The starting design is an 82-residue helical minibinder that rests mainly its first and fourth helices against a largely helical patch of PhoP, a virulence transcriptional regulator from Salmonella typhi. All structures and changes in binding here are computed, not measured.

Target: MMRVLVVEDNALLRHHLKVQLQDSGHQVDAAEDAREADYYLNEHLPDIAIVDLGLPDEDGLSLIRRWRSSDVSLPVLVLTAREGWQDKVEVLSSGADDYVTKPFHIEEVMARMQALMRRNSGLASQVINISPFQVDLSRRELSVNEEVIKLTAFEYTIMETLIRNNGKVVSKDSLMLQLYPDAELRESHTIDVLMGRLRKKIQAQYPHDVITTVRGQGYLFELR

Starting design: SFLEILFYLVKDEFPNLNEEQARELHERIIENPELQEIYRNFEEELKKLEAAGDDAGIERLLQKFSDQMFDLMERMYDEFMQ

The two are predicted to dock like this:
Amino acid sequence: MMRVLVVEDNALLRHHLKVQLQDSGHQVDAAEDAREADYYLNEHLPDIAIVDLGLPDEDGLSLIRRWRSSDVSLPVLVLTAREGWQDKVEVLSSGADDYVTKPFHIEEVMARMQALMRRNSGLASQVINISPFQVDLSRRELSVNEEVIKLTAFEYTIMETLIRNNGKVVSKDSLMLQLYPDAELRESHTIDVLMGRLRKKIQAQYPHDVITTVRGQGYLFELR
Amino acid sequence: SFLEILFYLVKDEFPNLNEEQARELHERIIENPELQEIYRNFEEELKKLEAAGDDAGIERLLQKFSDQMFDLMERMYDEFMQ
Repeated sequence: MMRVLVVEDNALLRHHLKVQLQDSGHQVDAAEDAREADYYLNEHLPDIAIVDLGLPDEDGLSLIRRWRSSDVSLPVLVLTAREGWQDKVEVLSSGADDYVTKPFHIEEVMARMQALMRRNSGLASQVINISPFQVDLSRRELSVNEEVIKLTAFEYTIMETLIRNNGKVVSKDSLMLQLYPDAELRESHTIDVLMGRLRKKIQAQYPHDVITTVRGQGYLFELR
Repeated sequence: SFLEILFYLVKDEFPNLNEEQARELHERIIENPELQEIYRNFEEELKKLEAAGDDAGIERLLQKFSDQMFDLMERMYDEFMQ
């Protein structure tokens, strides 16, 4: 399961991509413009981005160049209506890792996305280690003292997010957005129930409280 | 509703359900008056603790709320599967 940022202003295509990626077991943030894409990039830390060039507020190539100049290195797959070899060169020179021309079959987008993720897996750390905790990103497993803690997919996503942000508060809204694909949720107490469950599962194998509630703000992971 | 969203997020805790069974358990959970009472009591207590600025009390209440919700849902699941 990967976190995928989709940047596409066409509502039907954006929805289609979101559904297909979710059906493949991925979490999806779907941005309709560059402003939302920057928000999701910074708040949700996606593993890969799929970017349409025809955005309403900023040219998609300009967006990618800004990301690369700010040391953002995640794989980027471009969707483009441009078919010329010169346009392909421009796309790749912007810092994009691959492209798909429109019209496309969703299977091609999925295959190229998977290929980009395979190429990056050997270079990126596959384990986050904050002793005695380890997150194995490829297996999507949390362990303490080398014993795996049994988590649901949602619980794993919460823990990965908190551990990636070790010592920093993560808002309830950010967590809900990673868990529930339609970000119109207003109910905040479902996160509180999940956190209580998660604490209990961790404390069964590590008898110290590592998740802190920050009133009115969210949750954080910290070792004490 | 709160219970509808909650069950969606935690349904993987309740394995071995076909689509019909999952739909039926979902309906029982969202209509369960004891779960609804637990949520109402939680909200009332939370308001009191927030007004008092009792952060430690709030943390204890959140854990108690989570335990009550899961204990009851797990009992409902166990009975449903018998």

Binder helix 1 lies along the target's Phe154, Tyr180 and Thr190, while helix 3 reaches its His189. Helix 4 covers the target's Val193 and Gly196 and forms salt bridges with the basic residues nearby. Throughout, residues numbered up to 82 are the binder's, and higher numbers are the target's. The starting design is the current lead until a variant beats it.

## Variant 1

Q: Ile5 rests against Leu185 and Thr190, Glu37 has no steady contact, and Glu50 grazes Arg215. Is a variant with Ile5 to Glu, Glu37 to Arg and Glu50 to Lys worse at binding than the current lead?

A: No, it is predicted to be equivalent, and the lead stands. Glu5 hydrogen-bonds to Ser188 and Thr190, perhaps offsetting the lost packing against Leu185.

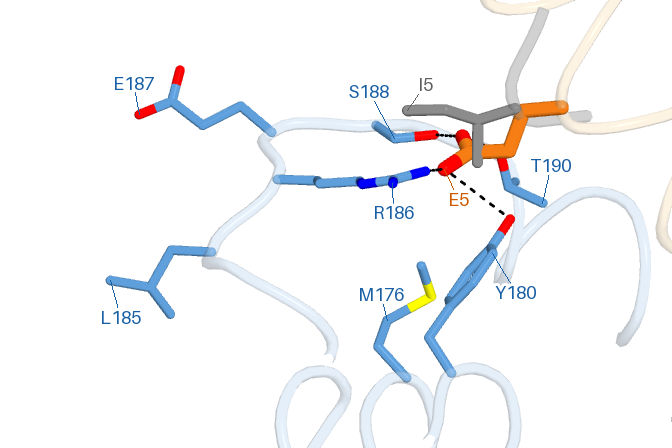
Ile5 to Glu, with the old side chain gray, the new one orange, and target residues including Leu185, Ser188 and Thr190 blue. In every panel, a dashed line is a polar contact in that particular model; the text follows the consensus of the predictions, so the two can differ.

## Variant 2

Q: Phe42 leans on His189. Assume Phe42 to His is introduced. Is binding predicted to drop?

A: No, it is predicted to rise, making this the current lead. His42 only brushes His189, so its own contacts do not explain the gain. A small shift of the binder may, since Asp12 gains hydrogen bonds to Thr152 and the Ala153 backbone.

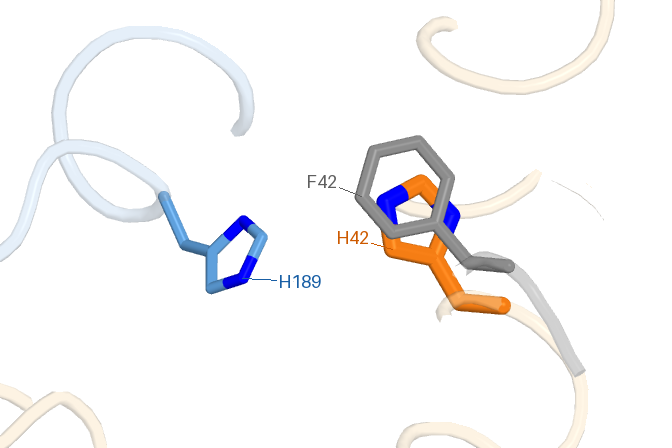
Phe42 to His beside target His189.

## Variant 3

Q: Glu59 forms a salt bridge with Arg199 but lies near the like-charged Asp209. True or false: with Glu59 to Asp, the binder no longer binds as well as the current lead.

A: False; it is predicted to bind about as well, and is not kept. The shorter acid hydrogen-bonds to Thr213, and losing both an attraction and a repulsion may even out.

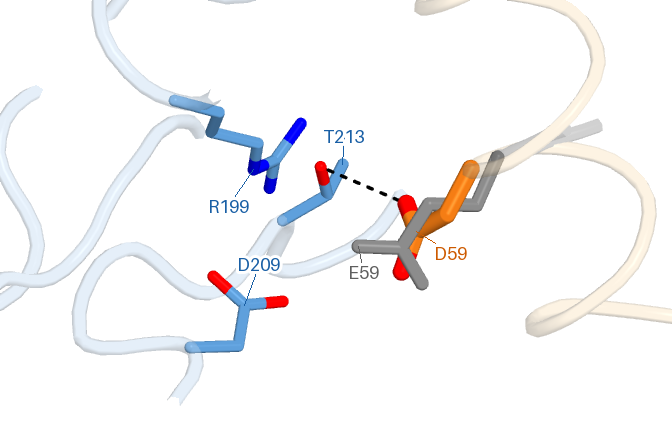
Glu59 to Asp with target Arg199, Asp209 and Thr213.

## Variant 4

Q: Ser1 grazes Glu187, Tyr39 lies against His189, and Glu74 pairs with Arg197. Is predicted binding worse or better with Ser1 to Arg, Tyr39 to Thr and Glu74 to Arg?

A: Worse. Arg1 still grazes Glu187, but Thr39 and Arg74 have no steady partners. The lost ring packing and the charge reversal near Arg197 could both contribute.

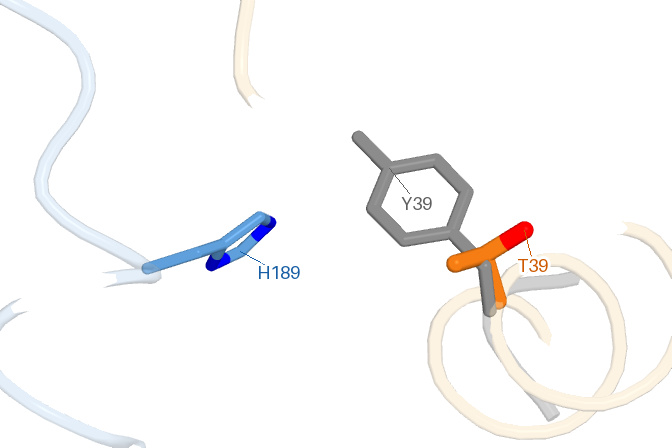
Tyr39 to Thr with target His189.

## Variant 5

Q: Asp12 hydrogen-bonds to Thr152 and the backbone of Ala153 and Phe154. Could Asp12 to Thr give a tighter hold?

A: No, the predicted hold is far looser. Thr12 touches Phe154 but makes none of those bonds. A carboxylate suits the exposed backbone amides at the start of a target helix, and neutral threonine probably cannot replace it.

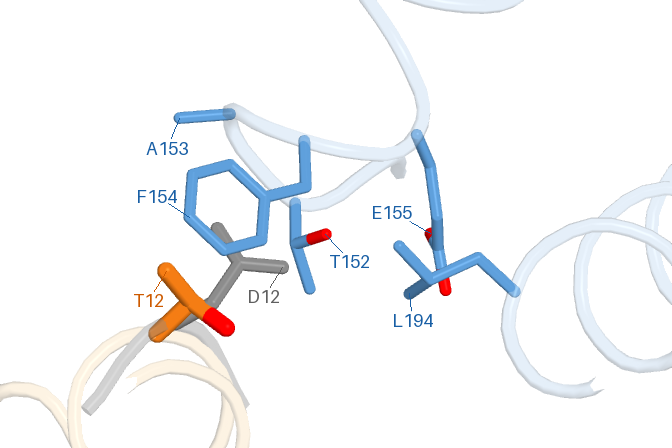
Asp12 to Thr near target Thr152, Ala153 and Phe154.

## Variant 6

Q: Asn18, in a loop, has no steady contact, while Glu59 pairs with Arg199. Is Asn18 to Thr with Glu59 to Asp affinity-enhancing, affinity-reducing or neutral?

A: Neutral in the prediction, so the current lead stays. This time Asp59 pairs with Arg215, plausibly trading one salt bridge for another.

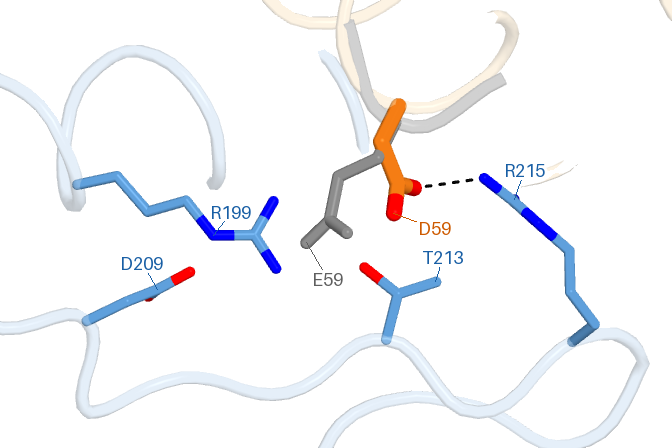
Glu59 to Asp among target Arg199, Asp209, Thr213 and Arg215.

## Variant 7

Q: Leu9 contacts Thr190 and Leu194, His42 brushes His189, and Leu62 rests on Asp192. Is a variant with Leu9 to Ile, His42 to Phe and Leu62 to Phe worse at binding than the current lead?

A: No, it is predicted to be better, and all three substitutions carry forward. Ile9 keeps only Thr190, the restored Phe42 leans on His189, and Phe62 spans His189, Asp192 and Val193. Fuller coverage around His189 may help, but no single substitution can take the credit, especially as His42 earlier outdid Phe42.

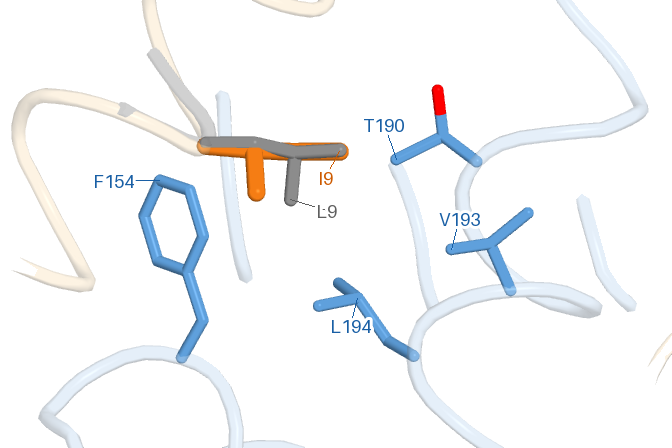
Leu9 to Ile with target Phe154, Thr190, Val193 and Leu194.

## Variant 8

Q: His26 and Glu43 have no steady contacts, while Glu74 pairs with Arg197. Assume His26 to Tyr, Glu43 to Gln and Glu74 to Asp are introduced. Is binding predicted to drop?

A: Yes, it is predicted to drop. Asp74 keeps the charge but hardly reaches Arg197, suggesting that length matters here, though the other substitutions may contribute.

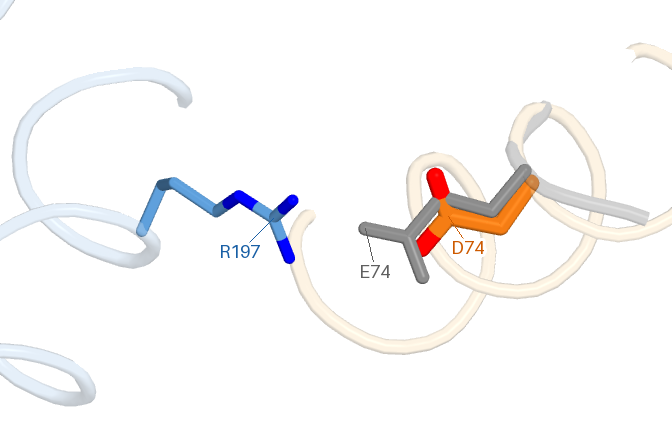
Glu74 to Asp with target Arg197.

## Variant 9

Q: Leu46 grazes His189, Phe62 covers His189, Asp192 and Val193, and Met69 grazes Val193. True or false: with Leu46 to His, Phe62 to Arg and Met69 to Ile, binding falls short of the current lead's.

A: True; it is predicted to bind slightly less well. His46 has no steady contact, and Ile69 still only grazes Val193. Arg62 forms a salt bridge with Asp192, but reduced packing and the nearby positive Lys172 may cancel that benefit.

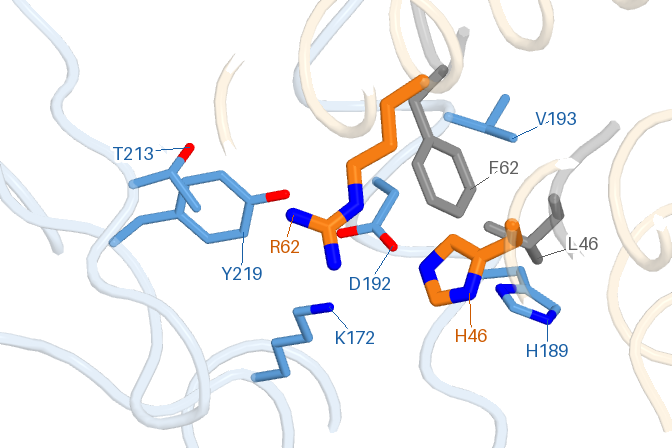
Phe62 to Arg and Leu46 to His near target Lys172, His189 and Asp192.

## Variant 10

Q: Asp55 lies against Arg215. Is predicted binding worse or better with Asp55 to Glu?

A: Neither; it is about unchanged, and Asp55 stays. Glu55 meets the same arginine, whose flexible side chain can probably accommodate either acid.

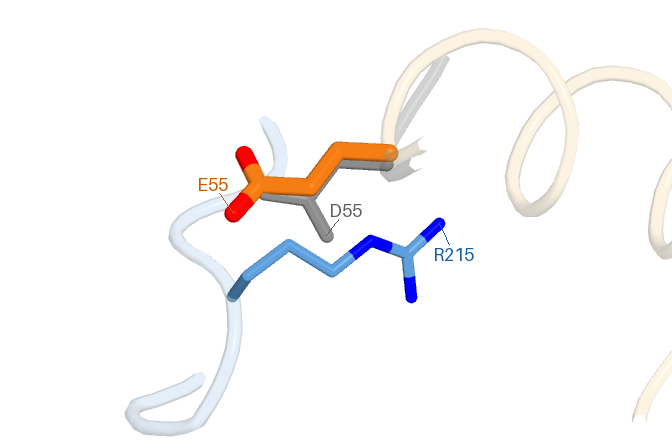
Asp55 to Glu beside target Arg215.

## Variant 11

Q: Phe62 covers His189, Asp192 and Val193, Phe65 sits on Val193, and Phe70 on Arg197. Could Phe62 to Thr, Phe65 to Trp and Phe70 to Tyr tighten the hold?

A: No, the modelled hold is looser. Trp65 adds His189 and Tyr70 adds Val193, but Thr62 retains only Asp192. The larger rings may fit less well, or may fail to make up for the smaller residue at 62.

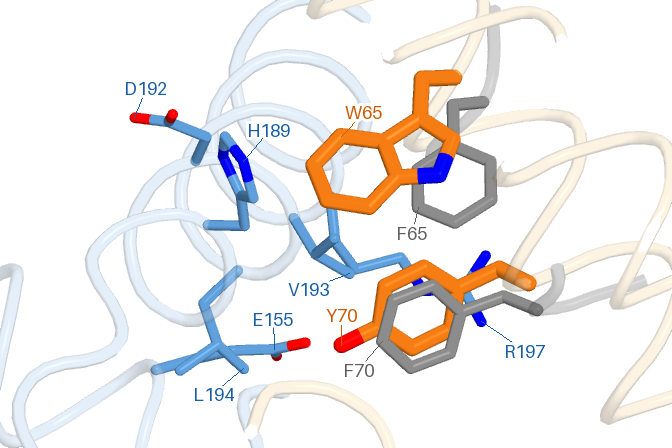
Phe70 to Tyr and Phe65 to Trp near target His189, Val193 and Arg197.

## Variant 12

Q: Ile58 just skims Arg215. Classify Ile58 to Gln as affinity-enhancing, affinity-reducing or neutral.

A: Neutral, as computed, and it is not kept. Gln58 has no steady contact, and this peripheral position probably has little to lose.

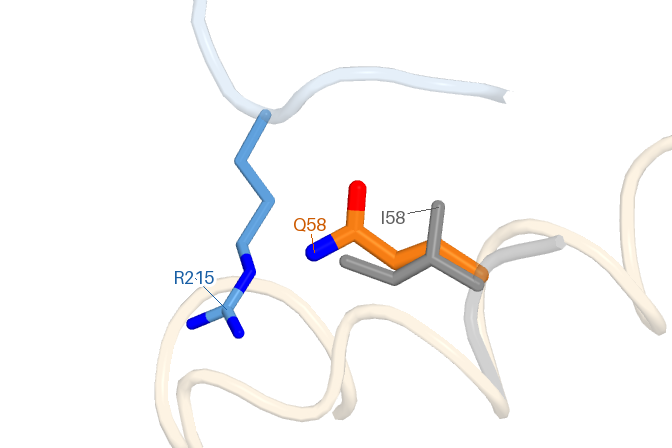
Ile58 to Gln with target Arg215.

## Variant 13

Q: Leu3, Asn16 and Leu61 make no steady target contact. Is a variant with Leu3 to Pro, Asn16 to Glu and Leu61 to Arg worse at binding than the current lead?

A: Yes, it is predicted to be worse. The new residues also lack steady contacts, but Phe2 loses its packing against His189 and Val193. One possible cause is that proline distorts the start of helix 1.

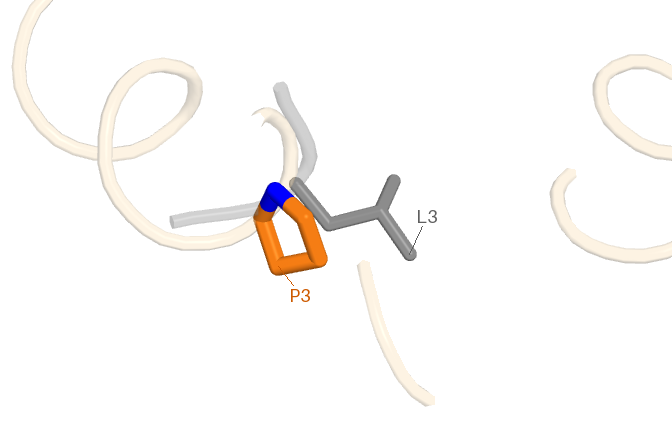
Leu3 to Pro, with no target residue near enough to draw.

## Variant 14

Q: Tyr8 nestles against Phe154 and Tyr180, Asp55 meets Arg215, and Asp67 pairs with Lys200. Assume Tyr8 to Trp, Asp55 to Val and Asp67 to Gln are introduced. Is binding predicted to drop?

A: Yes, it is predicted to drop steeply. The binder can no longer be placed reliably, so its new contacts are unknown. Extra bulk at 8 and the removal of acids facing basic residues are both plausible causes.

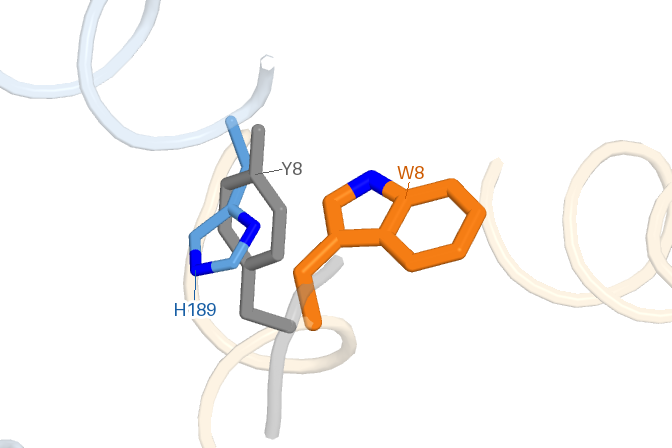
Tyr8 to Trp with target His189, the old binder laid onto the new pose.

## Variant 15

Q: Ser66 sits against Val193 and Gly196 and hydrogen-bonds to the backbone of Val193 and Arg197. True or false: with Ser66 to Glu, the binder no longer binds as well as the current lead.

A: True; it is predicted to bind far less well, and its position on the target becomes uncertain. The helices approach closely at Gly196, probably leaving room for serine but not for a long, charged side chain.

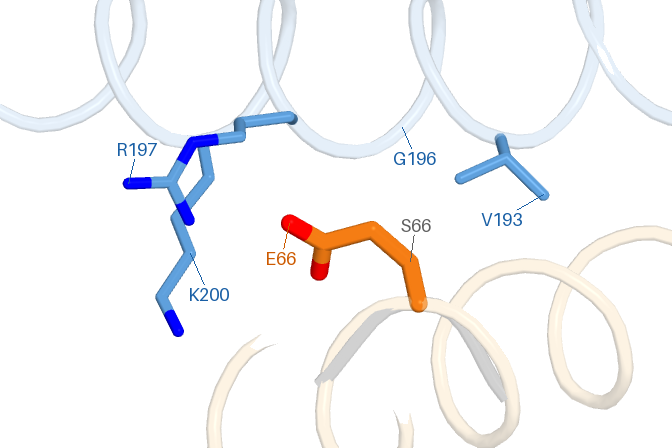
Ser66 to Glu with target Val193, Gly196, Arg197 and Lys200, the old binder laid onto the new pose.

## Variant 16

Q: Ile5 now only skims Tyr180 and Thr190, and Met69 skims Val193. Is predicted binding worse or better with Ile5 to Glu and Met69 to Leu?

A: Slightly better, and this becomes the current lead. Leu69 still skims Val193, while Glu5 hydrogen-bonds to Ser188 and Thr190 and pairs with Arg186. That salt bridge, absent in variant 1, may explain the difference, although the accompanying residues differ too.

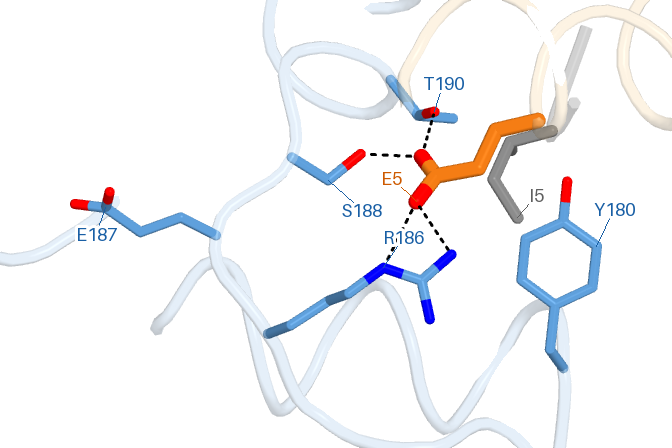
Ile5 to Glu near target Arg186, Ser188 and Thr190.

## Variant 17

Q: Glu5 engages Arg186, Ser188 and Thr190, Phe42 leans on His189, and Glu74 pairs with Arg197. Could Glu5 to Trp, Phe42 to Asn and Glu74 to Trp give a tighter hold?

A: No, a looser hold is predicted. Trp5 spreads over Met176, Tyr180, Ala183, Leu185 and Ser188, while Asn42 and Trp74 scarcely reach the old partners. The added packing apparently cannot repay the lost polar bonds and ring contact.

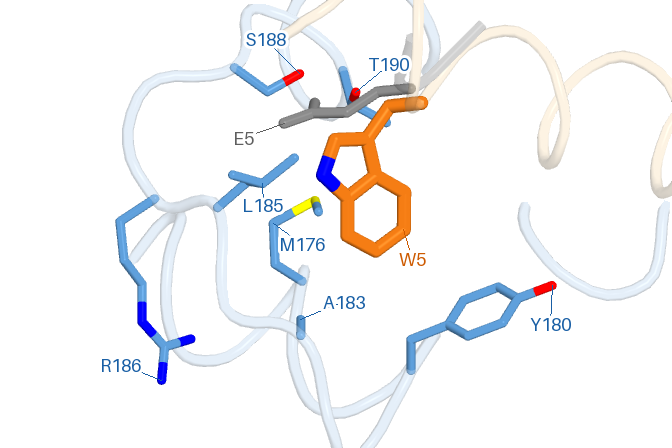
Glu5 to Trp near target Met176, Tyr180, Leu185 and Arg186.

## Variant 18

Q: Phe62 now rests on His189 and Asp192. Classify Phe62 to Ile as affinity-enhancing, affinity-reducing or neutral.

A: Neutral by prediction, so Phe62 stays. Ile62 touches only Asp192, while Asp55 gains a salt bridge with Arg215, which may compensate. A ring at 62 seems dispensable.

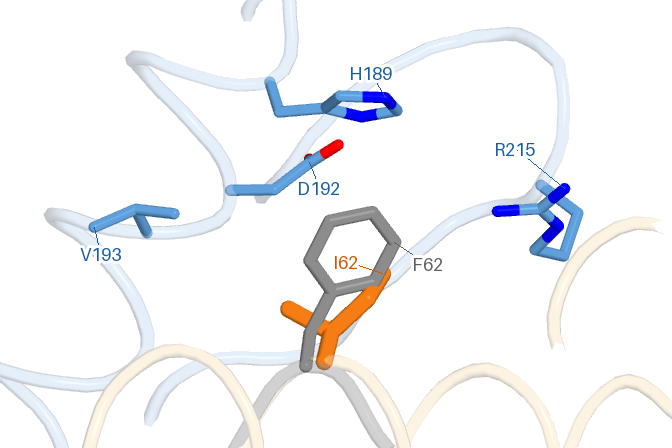
Phe62 to Ile with target His189, Asp192, Val193 and Arg215.

## What the target wants

The best design overall is variant 16, predicted to bind far better than the start. It carries Ile5 to Glu, Leu9 to Ile, Leu62 to Phe and Met69 to Leu.

Final design: SFLEELFYIVKDEFPNLNEEQARELHERIIENPELQEIYRNFEEELKKLEAAGDDAGIERLFQKFSDQLFDLMERMYDEFMQ

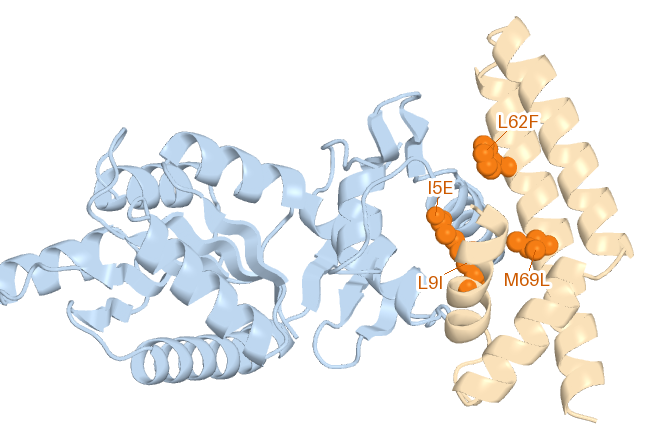
The final complex, with the target pale blue, the binder pale orange, and side chains that differ from the start as orange spheres.

The predictions most clearly favor short polar side chains that bond to the target's backbone: Asp12 at Ala153 and Phe154, and Ser66 at Val193 and Arg197. Around them, the favored design lays Phe2, Tyr8, Ile9, Phe62 and Phe65 over Phe154, Tyr180 and the helix running through His189 and Val193. Position 62 appears to suit a sizeable hydrophobic residue, aromatic or not.

The predictions also favor acids facing the target's basic residues, notably Glu74 at Arg197 and perhaps Glu5 at Arg186 and Asp67 at Lys200, though this evidence comes from combined substitutions. Positions 55 and 59 accept either acid. The changes to avoid are a long, charged residue at 66 and loss of the carboxylate at 12, and, less certainly, replacing Glu74, putting proline in helix 1, or enlarging Tyr8 while stripping acids from helix 4.